Interviewer: How does a nanobody grip a face of strands and loops where greasy methionine, valine and isoleucine side chains lie among charged and polar ones? That is the problem posed by this site on a pentapeptide repeat-containing protein from Staphylococcus.

The target sequence: MTSKADLSLSVFTNEHYKSIKYTNSTFRNAMYDDLEINKSYFKNCDFSEGIFKNVHTVSNTKLINCDFSSSIFVNINFFKTLMSKVNYSVTTFDDSQFNALTIEQTSFKDCSLRNVTFNDVVLKKVVFEKCGIRFM

The starting nanobody: QVQLQESGGGLVQAGGSLRLSCAASGNTSGLKPMGWYRQAPGKEREFVAAINILGNTIYADSVKGRFTISRDNAKNTVYLQMNSLKPEDTAVYYCASIGTGYWGQGTQVTVSS

The predicted pose of the binder on its target:
């Protein structure tokens, strides 16, 4: 388990991460391309202002009290991922999917969602506010 | 406040090249990653390329290998070199300061067959 790490401006490409754990860490302005994240745990992490392309979270990954505000997501698949107290304010999602997962106590404020699918998703105390939503 | 001004669009034959520029002005301290988006007639806006302050880049799969994004931090300017252009690249191209909500007015690129 890694705590209080500063991974700002990092570039992560072509990796399959399994059972990685970060708490109270920052990934501000990081860039991600072609990643699979499996059975991993992120709590109190700052992922703000990031660029995420072709990132897939799979099986039992947890995002707890994480900040993704002001980020861009292109071709992202969240699969069987718990999202609790996540901030998606001022985000852009293009060609992305939320599949078979639970989202709770999470906000999507001032978001642009283009060609985004929510399939088999449980929403508890989720707020969508001032979002542009497009299915094509 | 940041202002973004695109330039360099135009009409080009398939297989040709264009270079777009995006000049940023105003309060550019701590500039975020910059990017290019495009919107074709009747379609939604789509991601093209992005570059961070360190010069690392990400491209949409449809343009990878043909387009190159670059930046000149001293001039607060981002460039998009577009090579091997295809009719499907026809669109209005927008520059953006990622994460801030600032967009340029767009510049038209038209690729004829």
């Amino acid at each position: 388990m890694t705590s209080k790490a500063d991974l700002s401006l990092s570039v992560f490409t072509n990796e399959h991460y399994k059972s990685i754990k970060y708490t109270n860490s920052t990934f501000r302005n990081a860039m991600y391309d072609d990643l699979e994240i499996n059975k991993s745990y992120f709590k109190n992490c700052d992922f703000s202002e990031g660029i995420f392309k072709n990132v897939h979270t799979v099986s039992n990954t947890k995002l707890i009290n994480c900040d993704f505000s002001s980020s861009i997501f292109v071709n992202i698949n969240f699969f069987k991922t718990l999202m609790s107290k996540v901030n998606y304010s001022v985000t852009t999602f293009d060609d992305s999917q939320f599949n078979a997962l639970t989202i709770e106590q999470t906000s999507f404020k001032d978001c642009s969602l283009r060609n985004v699918t929510f399939n088999d998703v449980v929403l508890k105390k989720v707020v969508f506010e001032k979002c542009g939503i497009r299915f094509m | 406040q940041v202002q973004l001004q695109e330039s360099g669009g135009g009409l080009v034959q398939a297989g040709g090249s264009l270079r777009l520029s995006c000049a940023a002005s105003g309060n550019t301290s701590g500039l975020k990653p910059m990017g290019w988006y495009r919107q074709a007639p009747g379609k939604e806006r789509e991601f093209v390329a992005a570059i961070n302050i360190l010069g690392n880049t990400i491209y949409a799969d449809s343009v990878k290998g043909r387009f190159t994004i670059s930046r000149d931090n001293a001039k607060n300017t981002v460039y998009l070199q577009m090579n091997s252009l295809k009719p499907e690249d026809t669109a209005v191209y927008y520059c953006a300061s990622i994460g801030t909500g600032y967009w340029g007015q767009g510049t038209q690129v038209t690729v004829s067959s």

Designer: It needs to cover the hydrophobic groups without burying charges that lack partners. Every structure and verdict here comes from computation, not measurement. Numbering is sequential along each chain, rather than by an antibody scheme.

Interviewer: The first variant is N52F, in the binder's CDR2 loop. What does Asn52 touch, and what happens?

Designer: It rests against target Met31. The variant ranks worse than the start, with no reliable binding arrangement predicted. Phenylalanine often suits methionine, but the ring may be too bulky here.

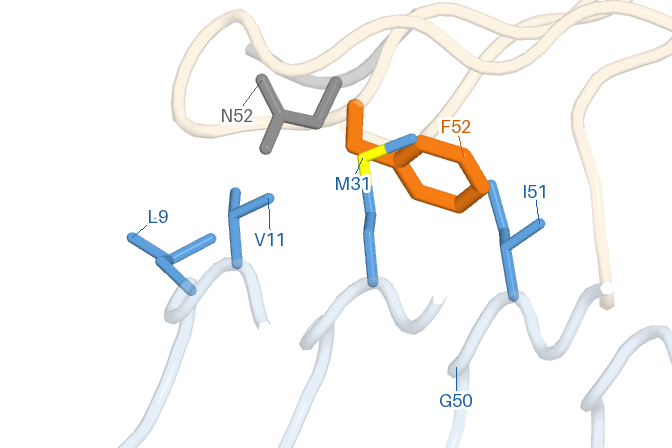
N52F laid onto the earlier design's pose near target Leu9, Val11, Met31 and Ile51, with the old side chain gray, the new one orange and target residues blue. Each close-up shows one of several predicted models, with close polar atoms joined by dashes; the discussion ignores those that don't recur across predictions.

Interviewer: What about T57Y, also in CDR2?

Designer: Thr57 only grazes target Met31. Tyrosine ranks lower, and its placement is uncertain. Losing so faint a contact hardly explains the result.

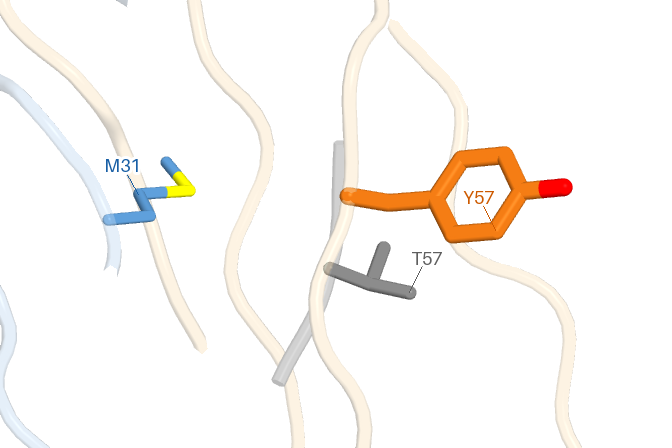
T57Y beside target Met31.

Interviewer: How does N52T/Y59F/G99T fare?

Designer: Besides Asn52 on target Met31, this alters Tyr59, hydrogen-bonded to target Lys53 through backbone, and CDR3's Gly99, which brushes target Ser70 and Val90. The combination is computed to be unfavorable. No dependable complex emerges, and the blame cannot be divided.

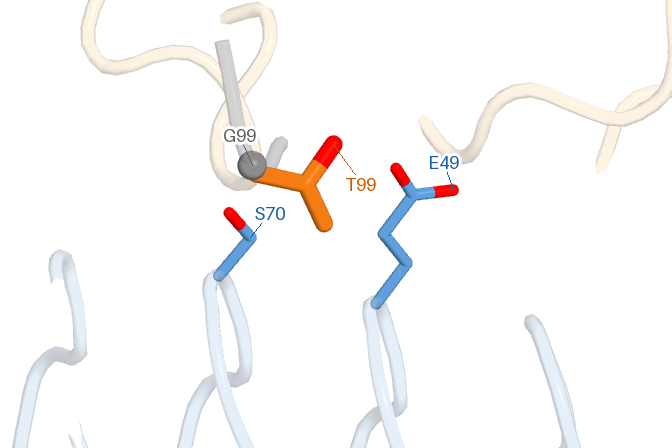
G99T laid onto the earlier design's pose near target Glu49 and Ser70.

Interviewer: And A50V, at the base of CDR2?

Designer: Ala50 scarcely reaches target Met31 and Ile51. Valine ranks better and becomes the running best. It sits against target Ile51, probably filling space that a methyl group leaves empty. Elsewhere, binder Phe47 gains contact with target Ile72, while binder Trp103 meets target Phe135 and forms a backbone hydrogen bond with Met136.

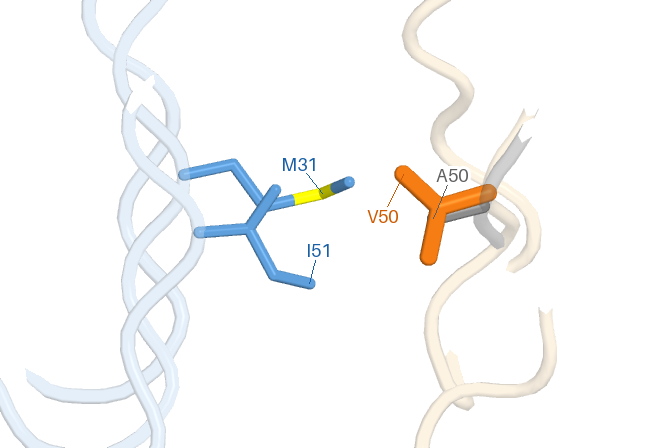
A50V with target Met31 and Ile51.

Interviewer: On that background, what does I58V/A96M/G101M do?

Designer: Ile58 lies against target Met31 and Lys53. In CDR3, Ala96 has no consistent partner and Gly101 skims target Met136. The variant ranks about the same and is not kept. Val58 adds target Ile51, Met96 reaches Ile72, and Met101 reaches Ser112. Binder Tyr37 also hydrogen-bonds to target Asp94, but the recent gains at binder Phe47 and Trp103 disappear, so the changes may cancel.

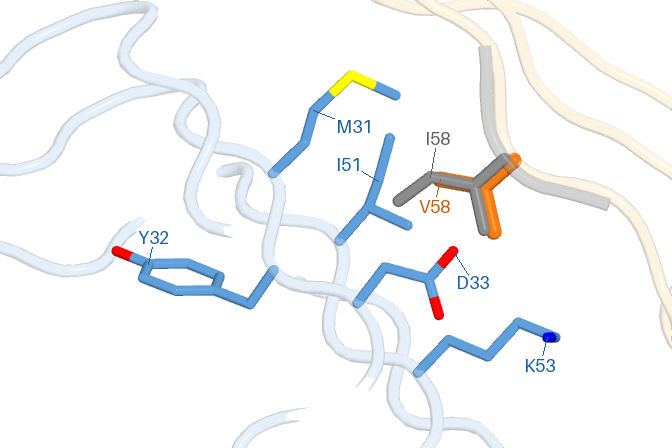
I58V among target Met31, Tyr32, Asp33, Ile51 and Lys53.

Interviewer: What happens with L54Y in CDR2?

Designer: Leu54 makes a hydrophobic contact with target Leu9. This variant ranks worse than the running best and cannot be docked convincingly. The larger, flatter ring may fit poorly as the binder currently sits.

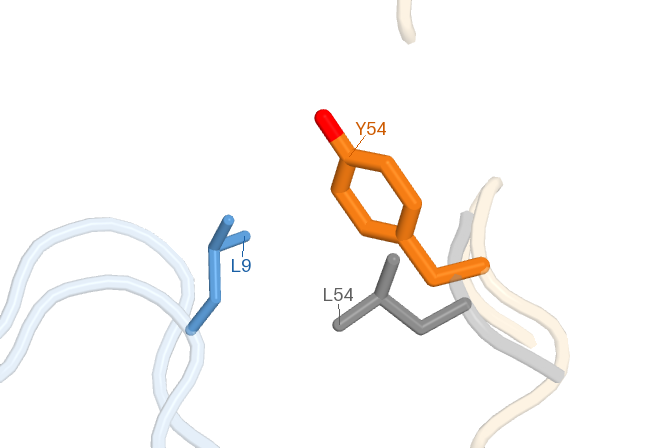
L54Y next to target Leu9.

Interviewer: And Y59R/G99L/Y102D?

Designer: Tyr59 has its backbone-mediated bond to target Lys53, Gly99 now hydrogen-bonds through its backbone to target Ser70, and CDR3's Tyr102 lightly touches target Met136. The trio ranks far lower, leaving the complex unresolved. Arginine near the target's lysine could be repulsive, or leucine could crowd the glycine site, but neither is isolated.

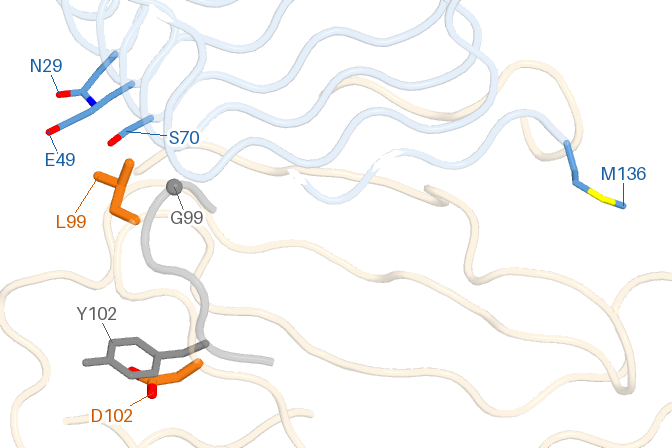
G99L and Y102D with target Asn29, Glu49, Ser70 and Met136.

Interviewer: What of Y102F, which removes a hydroxyl?

Designer: Tyr102 has only that marginal contact with target Met136. The ranking is essentially unchanged, so tyrosine stays. Phe102 finds no lasting partner, binder Val50 gains target Ile72, and binder Trp103 loses Met136. The hydroxyl seems to contribute little.

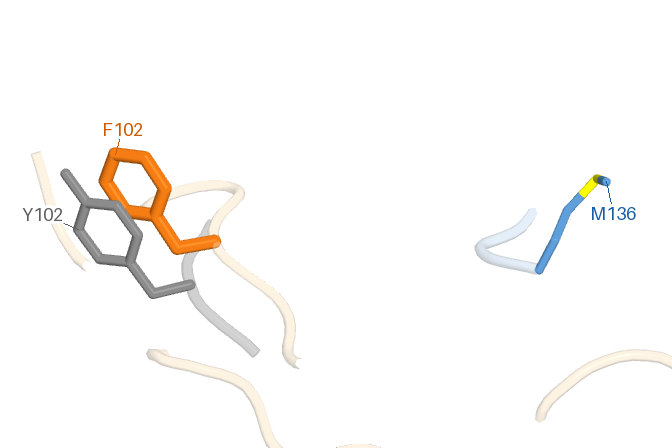
Y102F near target Met136.

Interviewer: How about N52K/I53V/G101D?

Designer: Asn52 contacts target Met31, its CDR2 neighbor Ile53 contacts target Leu9, and Gly101 is just within reach of target Met136. The set is computed to be strongly unfavorable, with no trustworthy pose. Two new charges near hydrophobic surface could be costly, though shortening Ile53 may also matter.

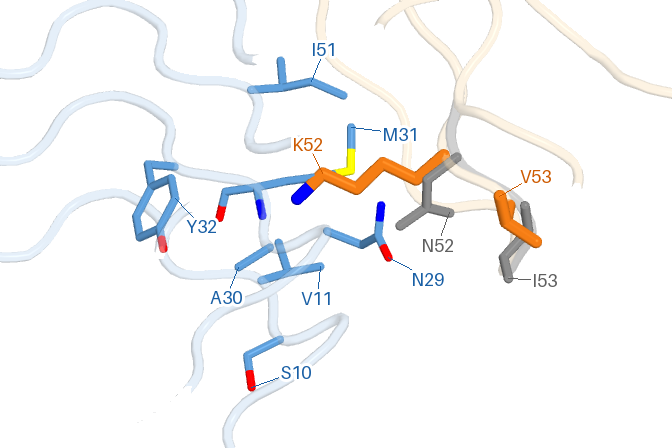
N52K and I53V laid onto the earlier design's pose near target Val11, Asn29, Met31 and Ile51.

Interviewer: Where does I58L/S97F/Y102R land?

Designer: Ile58 spans target Met31 and Lys53, CDR3's Ser97 has no regular contact, and Tyr102 grazes target Met136. The variant ranks worse. Its binding mode is uncertain, so altered branching, added bulk and new charge all remain possible causes.

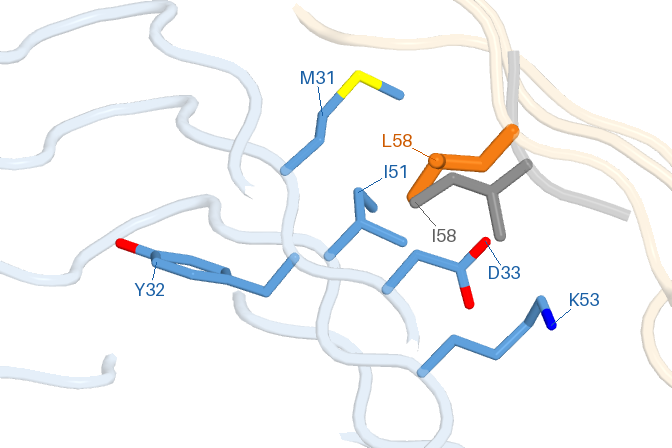
I58L with target Met31, Tyr32, Asp33, Ile51 and Lys53.

Interviewer: What does G99R do?

Designer: Gly99 supplies the backbone hydrogen bond to target Ser70. Arginine ranks far worse, and the prediction settles on no clear complex. The threonine and leucine variants also lose ground, albeit with other substitutions present. I infer that this spot needs glycine's small size or backbone freedom.

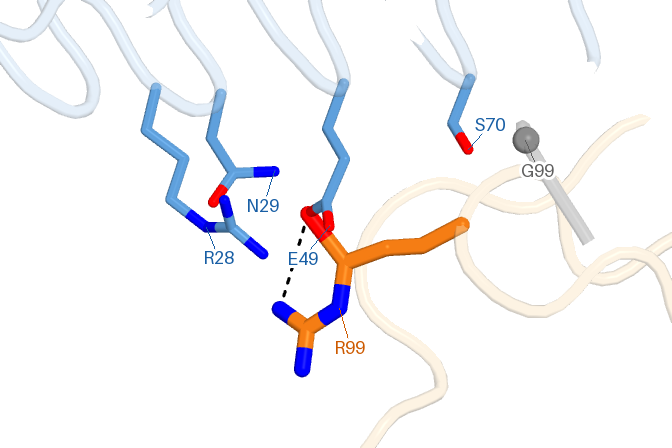
G99R near target Arg28, Asn29, Glu49 and Ser70.

Interviewer: And P33I, in CDR1?

Designer: Pro33 leans on target Ile51. Isoleucine ranks far higher, making this the running best. The binder repositions, with Ile33 against target Asn29 and Met31. Binder Lys32 gains target Asn29 but loses a salt bridge to Glu49, while framework Glu44 forms one with target Arg134. Binder Phe47 lets go of target Ile72, and binder Leu54 loosens from Leu9. Replacing proline's ring with a branched hydrophobic chain plausibly permits a better overall seating.

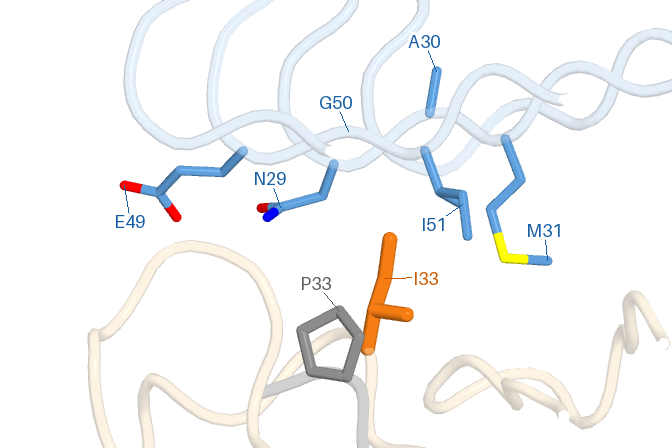
P33I among target Asn29, Met31, Glu49 and Ile51.

Interviewer: From there, how does I33V/I53F/L54Y compare?

Designer: Ile33 covers target Asn29 and Met31, Ile53 touches target Leu9, and Leu54 now only brushes that leucine. Together they rank far lower, without a credible docking. Valine may fall short, or adjacent rings may crowd the loop.

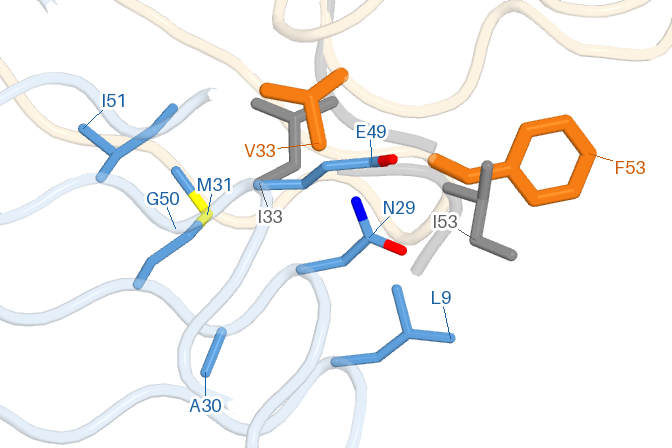
I33V and I53F with target Leu9, Asn29, Met31 and Ile51.

Interviewer: What about L54Y/N56H/I98V?

Designer: Leu54 skims target Leu9, CDR2's Asn56 meets target Val11, and CDR3's Ile98 meets target Ile72. This variant ranks better, and all three substitutions are carried forward. Tyr54 restores a firm contact with Leu9, while His56 and Val98 keep their predecessors' partners. Tyrosine alone was unfavorable earlier, so the new seating or its companions may make room for it. No single substitution can claim the gain.

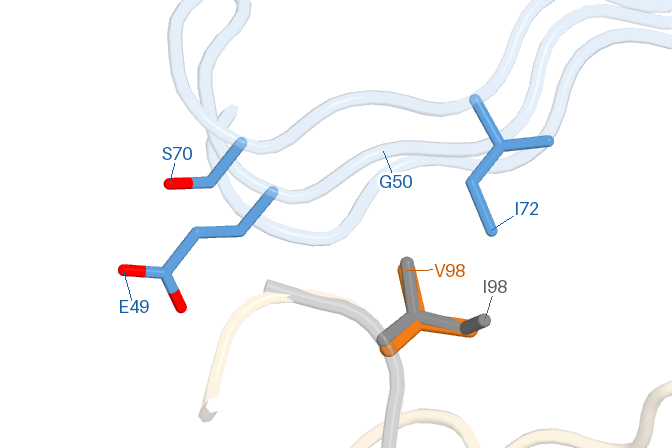
I98V with target Glu49, Gly50, Ser70 and Ile72.

Interviewer: How does K32L/H56F/I58L turn out?

Designer: CDR1's Lys32 lies against target Leu9 and Asn29, His56 against Val11, and Ile58 against Met31, Asp33 and Lys53. The combination is computed to be markedly unfavorable. Leu32 and Phe56 keep the same partners, while Leu58 trades target Lys53 for Ile51. Such modest changes in contact do not explain the drop.

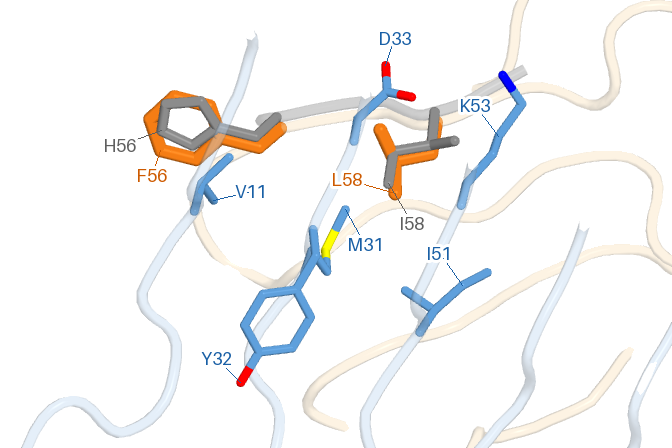
I58L and H56F near target Val11, Met31, Asp33, Ile51 and Lys53.

Interviewer: And I33F/N52S/V98I?

Designer: Ile33 touches target Asn29 and Met31, Asn52 shares Met31, and Val98 touches target Ile72. The variant ranks far worse and has no well-defined pose. Ile98 was tolerated earlier, which casts suspicion on the two changes around Met31 without separating them.

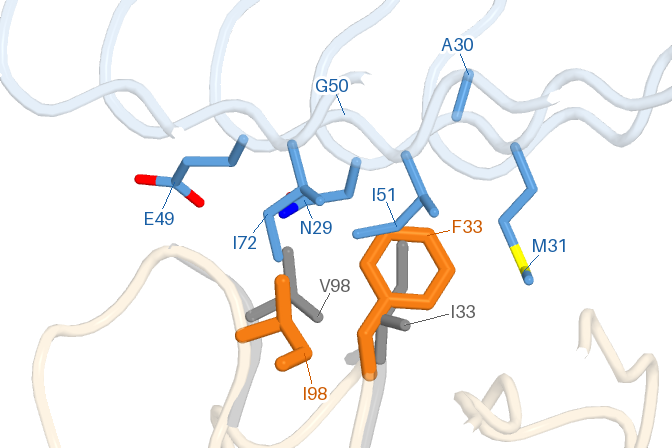
I33F and V98I with target Asn29, Met31, Ile51 and Ile72.

Interviewer: What does K32L do by itself?

Designer: Lys32 again starts against target Leu9 and Asn29. Leucine ranks far lower, although it retains both contacts. That could account for the earlier triple containing it, leaving H56F and I58L unjudged. Lysine's charge or flexibility may matter, but the salt bridge to target Glu49 is already gone, and the contacts give no clear reason.

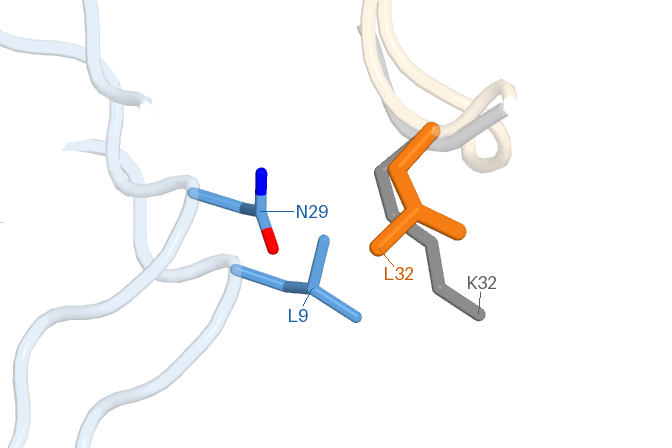
K32L beside target Leu9 and Asn29.

Interviewer: Which design is best overall?

Designer: The one carrying P33I/A50V/L54Y/N56H/I98V. It ranks far better than the start, though its predicted interface is only moderately confident.

Its sequence: QVQLQESGGGLVQAGGSLRLSCAASGNTSGLKIMGWYRQAPGKEREFVAVINIYGHTIYADSVKGRFTISRDNAKNTVYLQMNSLKPEDTAVYYCASVGTGYWGQGTQVTVSS

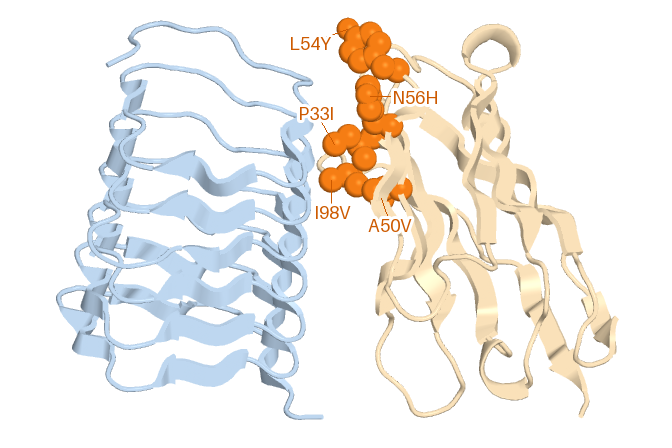
The whole final complex, with the target pale blue, the binder pale orange and the side chains that differ from the start as orange spheres.

Interviewer: So what does this target want from a binder?

Designer: The predictions favor branched hydrophobic side chains over its central strands: binder Ile33 on target Met31 and Asn29, Val50 on Ile51, and Ile58 across Met31, Asp33 and Lys53. The first two have the clearest support, each being introduced alone. Binder Val98 and framework Tyr37 cover target Ile72, while framework Phe47 covers Ile51 and Val74. Rings at binder positions 54 and 56 suit target Leu9 and Val11, though that is shown only alongside Ile33 and Val98.

Polar anchors complete the modelled interface. Binder Glu44 pairs with target Arg134, and binder Asp61 with target Lys53, which also has the backbone-mediated bond from binder Tyr59.

The predictions also favor keeping the binder's Lys32, its compact polar Asn52 and its Gly99. They argue against leucine at 32, large side chains at 52, 57 and 99, and assuming that a greasier residue is better simply because it reaches the same partners.